# Substitutions in a minibinder against a phage DNA packaging protein

The target was a phage DNA packaging protein from Rhodobacterales, or possibly one domain of it. Its site comprised an exposed β-strand edge with flanking helices and loops, and the first strand of a 65-residue minibinder paired with that edge.

Target sequence: MIMGGRGAGKTRAGAEWVRSMVEGSLPLDKGEACRVALVGETFDQVRDVMIFGDSGILQCSPPDRRPVWKASERKLVWPNGAEAQAFSAHDPEGLRGPQFDAAWVDELAKWKKAGETWDMLQFALRLCAGAFAGVCIGCRR

Starting binder: QKRKRYPNLFIQVSPDDKEQVKLVEKNVKEFLQKNPGIKLVSSKNYVVDDDDGKKIRILQYTFEN

The predicted pose of the binder on its target:
Amino acid sequence: MIMGGRGAGKTRAGAEWVRSMVEGSLPLDKGEACRVALVGETFDQVRDVMIFGDSGILQCSPPDRRPVWKASERKLVWPNGAEAQAFSAHDPEGLRGPQFDAAWVDELAKWKKAGETWDMLQFALRLCAGAFAGVCIGCRR
Amino acid sequence: QKRKRYPNLFIQVSPDDKEQVKLVEKNVKEFLQKNPGIKLVSSKNYVVDDDDGKKIRILQYTFEN
């Protein structure tokens, strides 16, 4: 089974999945999702592996589709206006406010096992359940 | 106008951690029970190779309202 290029593994699979959700046919076209949660064990792992890593979102993205990293807001912003926001499994309160259309949850097994893993998944599912409504603020169609 | 989808989930876990897989499956089932208007459109469970020859399991779900 082939998931991507050499050494890509799980990170490339997740990064390419995020791209498939937010990108349209042309760089400014909207995709199916406009607000993505990127969840890892720590914020540093989301930033350094899932976003900036050799198989992460930035490296997987060609220049005309590459999102901009906004460090102070801990998010990526695509040319078409879609956003992906980084979260730590250890700080689930960050997930409480914004609505999300999709979530990439990395390496659940590395989280402190029991309750934190369960609580984070519950937060992710609730955010996804709440994405539908007439009030999708970050997504323009 | 009835095309709205709930966000998809892309979850990566260790292939050897069967309890994590069961926990995710249980949580997805409970989510669907709590939200009877939502349908599970696609469910995938597959293994990929990581950079170090390690393996990782991907659980992928697509929901529709």

All structures and binding effects described here were computed, not measured. Each candidate was built on and compared with the template, the best design up to that point. Residues belong to the binder unless marked as the target's.

1. N8H with K54R was predicted to bind better. Like the asparagine, H8 lay against target W17 and M21 and made backbone hydrogen bonds to target D101 and A103, but it also reached target A102. Q12 gained a hydrogen bond to target D106, while position 54 remained away from the interface. The histidine ring plausibly filled its site better, though it was not tested alone. This candidate became the template.

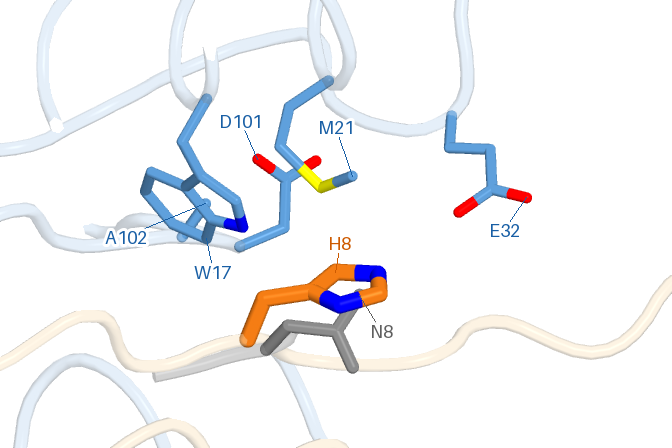
N8H beside target W17, M21 and A102, with the old side chain gray, the new one orange and target residues blue. Here and below, any dashes link polar atoms that lie close in one sampled model; the description keeps to bonds found in a majority of the models.

2. Q12I was expected to reduce affinity sharply, and the model could not place the binder reliably. The glutamine had hydrogen-bonded to target W104, D106 and the K10 backbone. Isoleucine's side chain cannot make such bonds, which this template may have depended on.

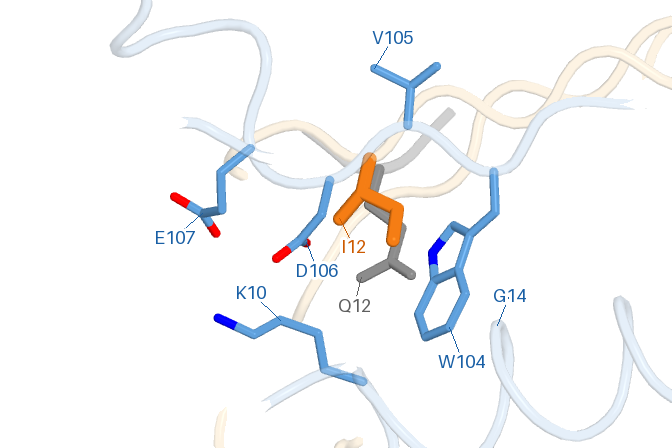
Q12I laid onto the earlier design's pose, near target K10, W104 and D106.

3. H8M with F10L underperformed in silico. The strand pairing survived, but M8 lost target A102, and L10 kept target W17 and W104 while losing A13 and G14. Smaller than phenylalanine, leucine probably left this pocket partly empty, although either substitution could have contributed.

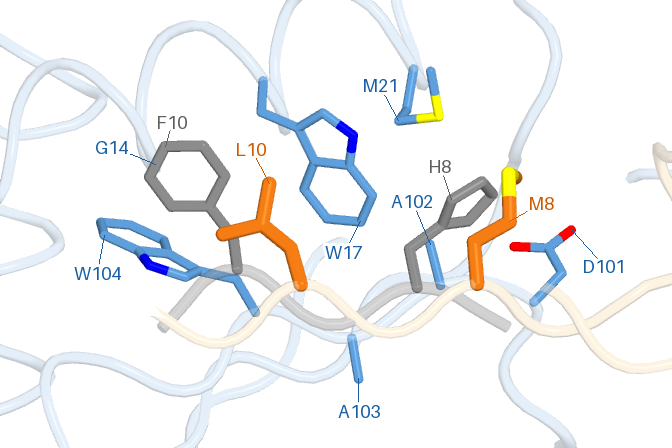
H8M and F10L with target G14, W17, M21, A102 and W104.

4. D17G left predicted binding about the same. The loop aspartate had no lasting contact, and the glycine only grazed target A109. The binder settled somewhat differently, trading contacts for no net benefit, so the template was kept.

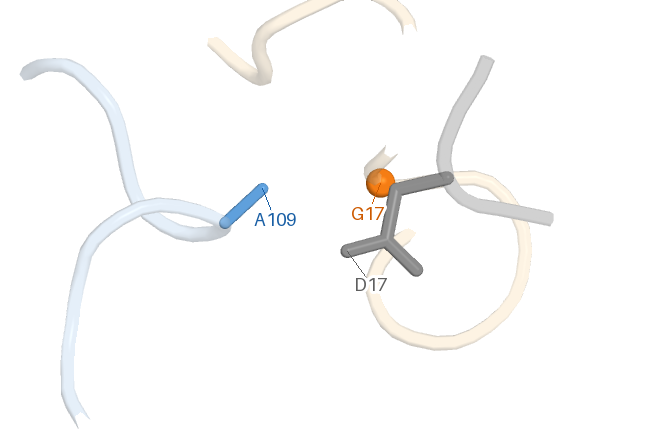
D17G near target A109, with the old binder laid onto the new pose.

5. P7A had a strongly positive predicted effect. At the start of the first strand, proline had only brushed target D101 and A129, whereas alanine nestled against target C128 and F132. R5 also came to rest on target F132. Proline restricts the backbone and lacks an amide hydrogen, so removing it may have let the strand seat better. P7A was carried forward.

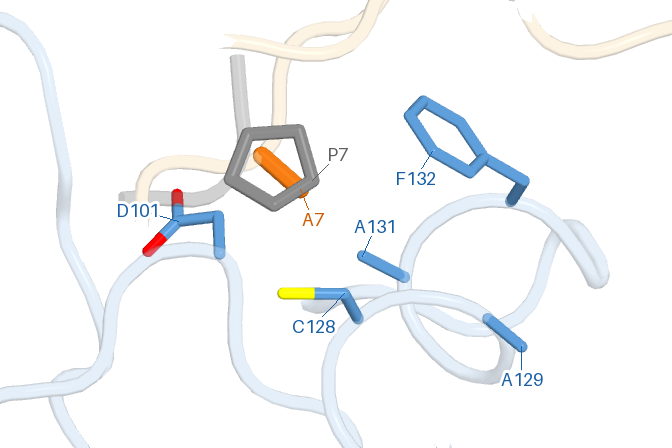
P7A among target D101, C128, A129 and F132.

6. Q12I, V13I, F31V and I56F together outperformed the template in silico. I12 lay against target K10 and W104 with its backbone paired, I13 extended from target L108 to A109, and F56 covered target G9 as well as K10. The smaller V31 kept target L125 but lost A129. Q12I had been harmful alone in candidate 2, so these neighbors or the earlier P7A apparently changed what position 12 could accept. All four entered the template.

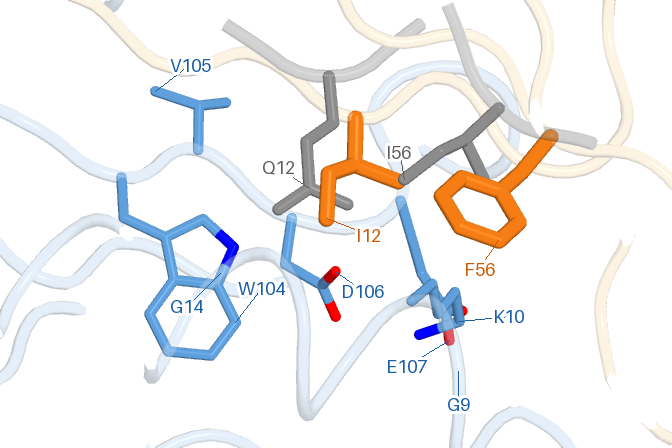
Q12I and I56F with target G9, K10 and W104.

7. D17V, L23N, K34T and I38W were predicted to bind worse. V17 made firmer contact with target A109, while N23 and T34 stayed off the target. On the second strand, the bulky W38 met target L127 instead of A129. The binder moved, and D50 and F56 lost their hold on target G9, which may have outweighed the new packing.

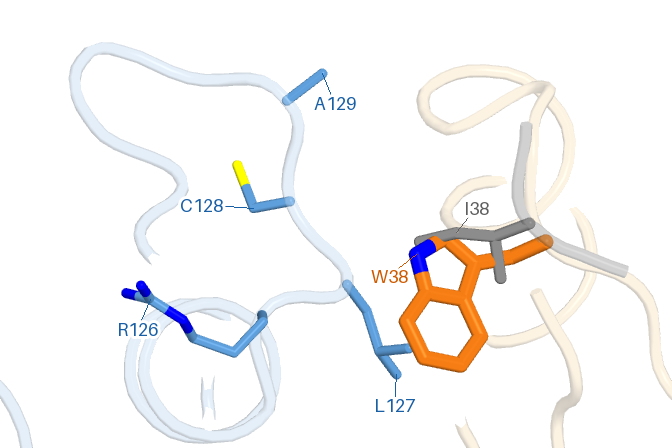
I38W near target L127 and A129.

8. For L9A, F10M, D51E and I58A, the predicted effect was negative. A9 only skimmed target A103 and L125, where leucine had packed, and M10 lost target G14. E51 kept the negative charge but not the salt bridge to target R12, and A58 gave up a faint contact with target A13. Thinner hydrophobic packing and the lost charge pair were both plausible costs.

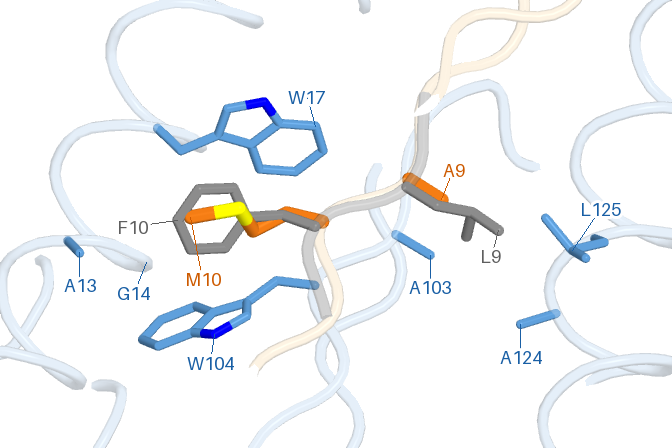
F10M and L9A with target G14, W17, A103, W104 and L125.

9. A7E with D50Y was much less likely to bind, by the model, and yielded no dependable complex. Glutamate put a longer, charged chain where alanine had met target C128, near the acidic target D101. Tyrosine replaced an aspartate that had fitted against target G7 and G9 and hydrogen-bonded to the latter's backbone. Either could have been disruptive.

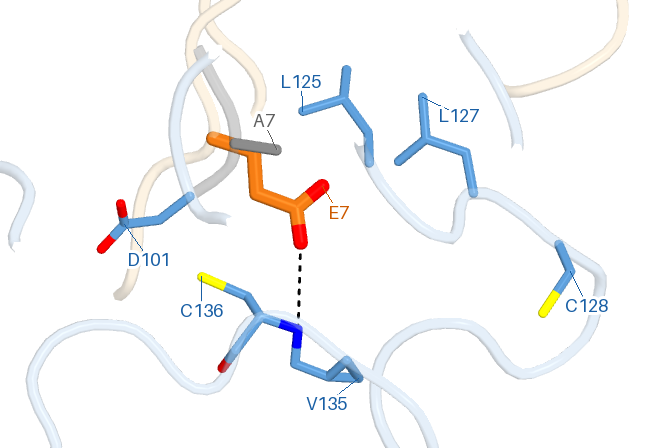
A7E near target D101 and C128.

10. A7R, N27M, E30F and D51W underperformed badly in silico. R7 still touched target C128, but R5 lost target F132, perhaps displaced by the larger neighbor. W51 gave up the salt bridge to target R12 for glancing contacts. In the helix, M27 retained target W118 and F30 found no partner, so the added hydrophobic bulk bought little.

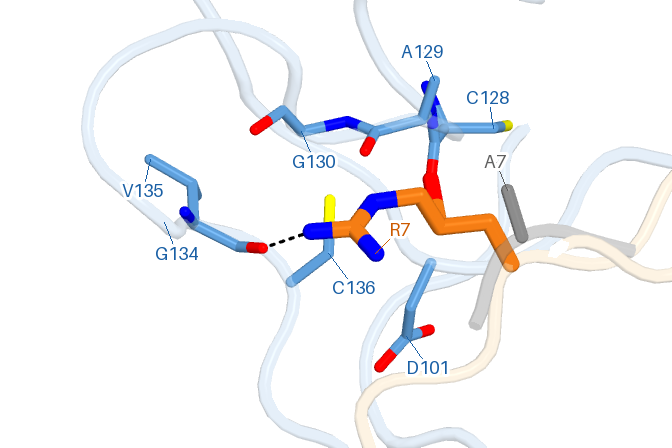
A7R with target D101, C128 and A129.

11. L9G, F10L, D50I and D52P were expected to reduce affinity greatly. The first strand slipped out of register, with G9 taking over H8's backbone bonds to target D101 and A103. L10 left its pocket to touch only target A103, I50 lost the hydrogen bond to target G9, and P52 made no contact. Glycine favors strands poorly and offers no side chain to anchor them, which could explain the slip.

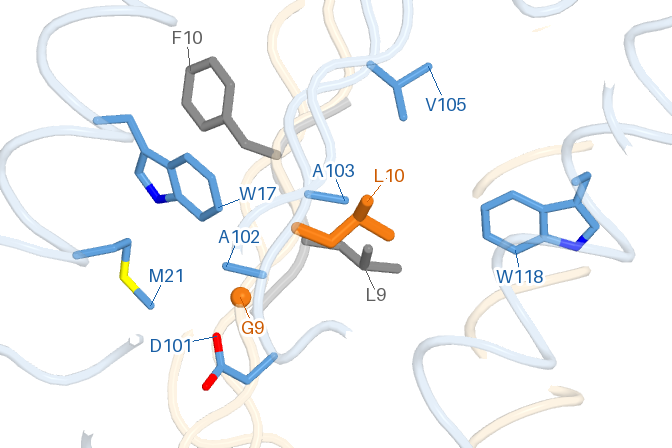
F10L and L9G with target W17, D101, A103 and V105.

12. The predicted effect of R3D, Y6Q, I13R and V28Y was strongly negative. D3 dropped an electrostatically unfavorable contact with target R140, Q6 hydrogen-bonded to the backbone of target F100, A124 and L125, and Y28 leaned on target L125. However, R13 abandoned target L108 and A109 for K10 and E107, and A7 took over H8's backbone pairing. The new bonds apparently could not compensate for a displaced strand.

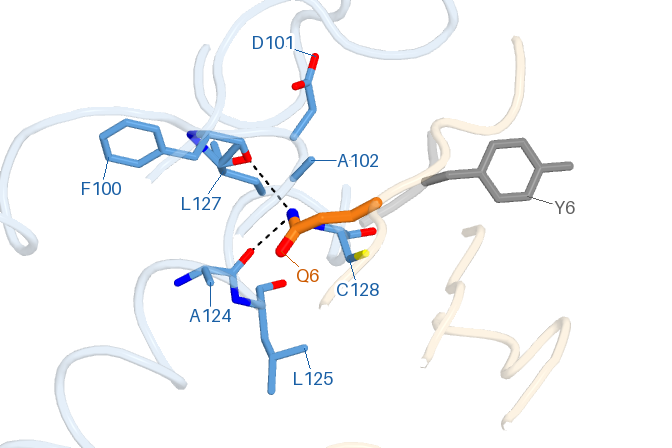
Q6 from the Y6Q substitution among target F100, D101, A124 and L125.

13. I12H with N65L was predicted to bind much worse. H12 kept the backbone pairing and hydrogen-bonded to target D106, but lost isoleucine's contact with target W104. The terminal L65 met target R126, while R5 left target F132 and approached that same arginine, a repulsive pairing. The damage could have arisen at either end of the interface.

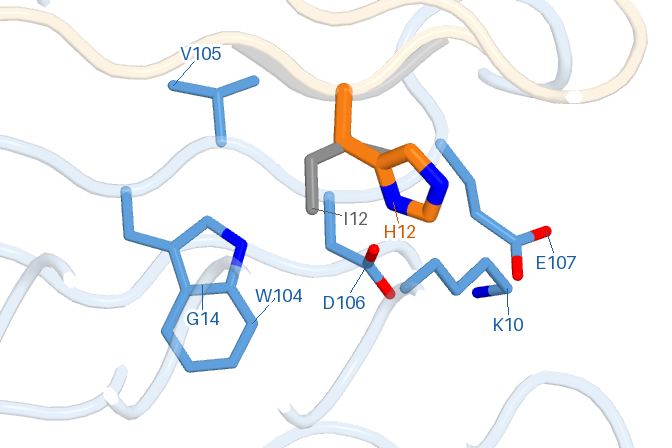
I12H with target K10, W104 and D106.

14. Y6R with I38V made no appreciable difference in silico, and neither was retained. Position 6 stayed peripheral, with arginine merely brushing target E32 and D101. The shorter V38 lost target A129, suggesting that this contact mattered little.

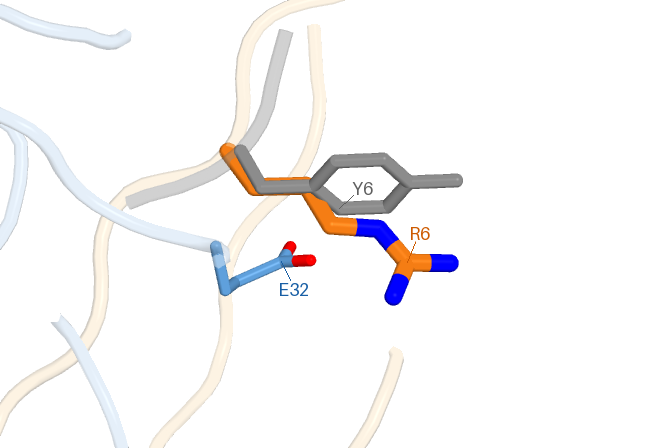
Y6R near target E32.

15. I12S, I13V, V24I and N27A were about as likely to bind as the template, by the model, and were not adopted. S12 exchanged hydrophobic packing for hydrogen bonds to target D106 and the E107 backbone. V13 loosened its contact with target L108, while I24 filled in against target L108 and L121, and A27 met target L121 instead of W118. Gains and losses seemed to cancel.

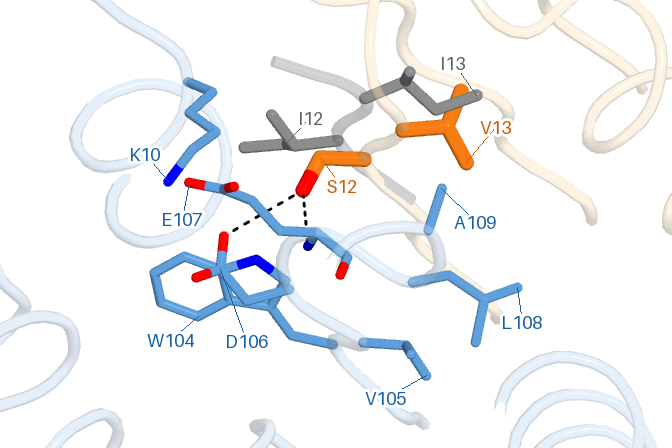
I12S and I13V with target D106, E107, L108 and A109.

16. H8M, L9M, I11E and I12Y were expected to reduce affinity severely, and no trustworthy arrangement emerged. All four lay in the pairing strand. Glutamate put a charge where I11 had rested on the hydrophobic target V105 and L108, and tyrosine may have been too large beside target W104, but neither effect was isolated.

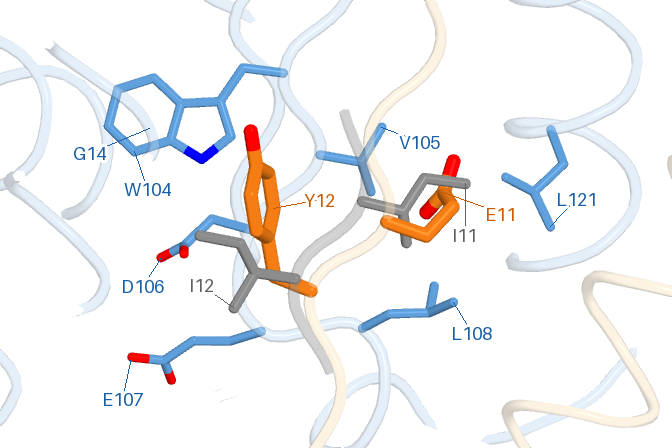
I12Y and I11E laid onto the earlier design's pose, near target W104, V105 and L108.

17. R5N, F10N, D52G and Q60R underperformed in silico. N5 lost target F132, and the small, polar N10 kept only target W17 from the phenylalanine's pocket. R60 reached target W17 and hydrogen-bonded to the target A13 backbone, while G52 made no contact. The binder shifted and L9 left target A103 and L125, so R60 seemingly made up for too little.

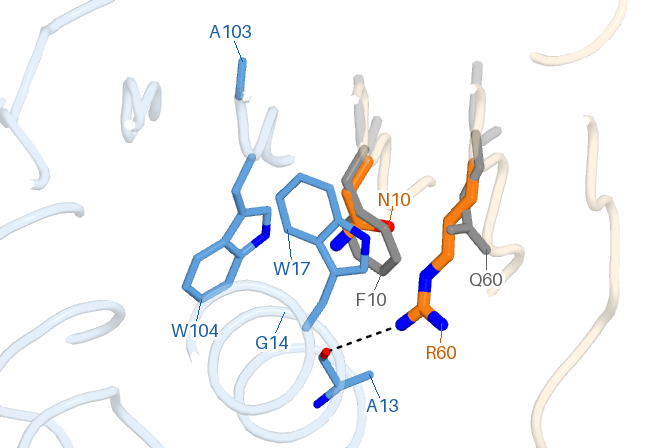
F10N and Q60R with target A13, G14, W17 and W104.

18. N27A alone had an essentially neutral predicted effect and was not kept. Shortening this helix side chain removed its contact with target W118, which therefore appeared dispensable, in keeping with candidate 15.

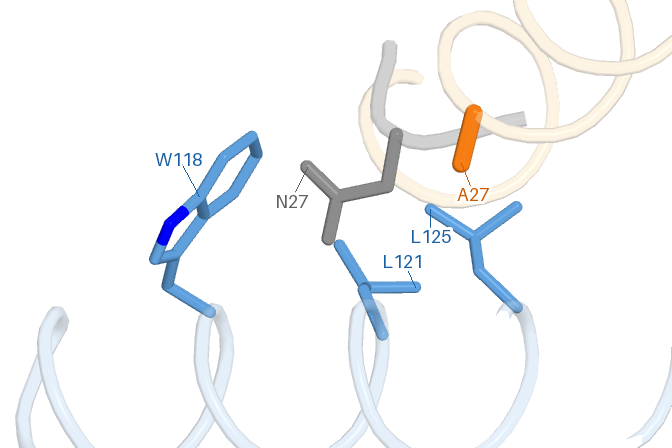
N27A near target W118 and L121.

19. L9E, P15E, Q20M and E30W were predicted to bind far worse. E15 formed a salt bridge with target K110, M20 added target L108, and W30 met target R126. Yet the strand changed register again, and E9 took H8's place against target W17 and M21, close to the like-charged target E32. Leucine's hydrophobic site probably could not accommodate a carboxylate.

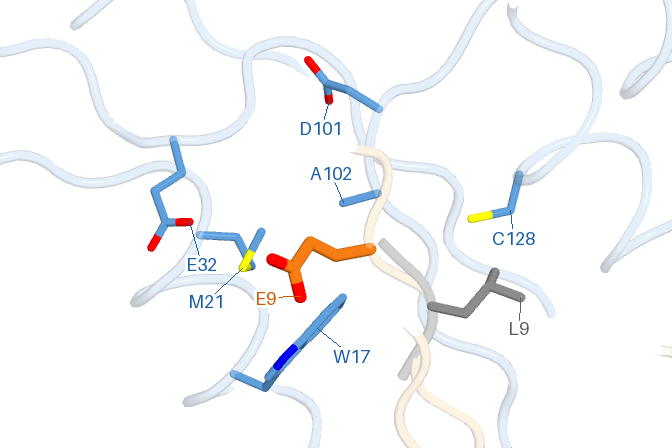
L9E with target W17, M21 and E32, with the old binder laid onto the new pose.

The best design overall was candidate 6, carrying P7A, N8H, Q12I, V13I, F31V, K54R and I56F. It was predicted to bind far better than the starting binder, and its interface was modelled with confidence.

Final binder: QKRKRYAHLFIIISPDDKEQVKLVEKNVKEVLQKNPGIKLVSSKNYVVDDDDGRKFRILQYTFEN

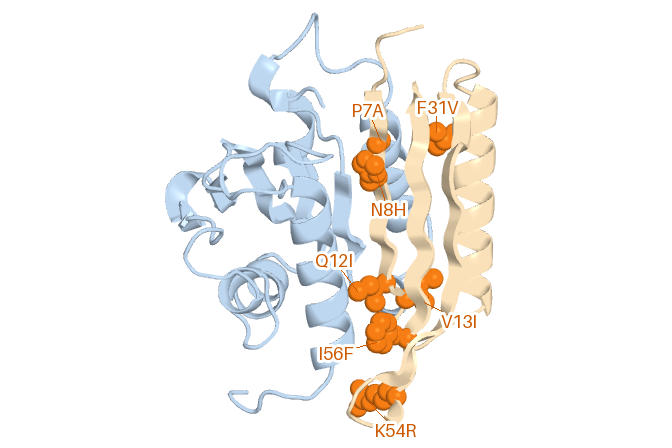
The whole final complex, with the target pale blue, the binder pale orange and side chains that differ from the start as orange spheres.

The predictions favored a binder whose first strand stayed in register, with positions 8, 10 and 12 pairing along the target from D101 to L108. Alanine at 7, beside target C128, gave the clearest single gain. The preferred side chains that followed were histidine at 8 against target W17 and M21, leucine at 9 against target A103 and L125, and phenylalanine at 10 between target A13, G14, W17 and W104. Branched hydrophobic residues suited 11 and 13, near target V105, L108 and A109. Position 12 depended on context, accepting glutamine, isoleucine or serine in different backgrounds.

Around this core, the favored design held R5 on target F132, D50 and F56 at target G9, and D51 paired with target R12, whereas positions 6, 17 and 27 tolerated some change. The predictions argued against proline or long charged residues at 7, shrinking 9 or 10, acidic residues at 9 or 11, and rings at 12, although most of this evidence came from combined substitutions. New peripheral contacts did not rescue any candidate whose strand had slipped.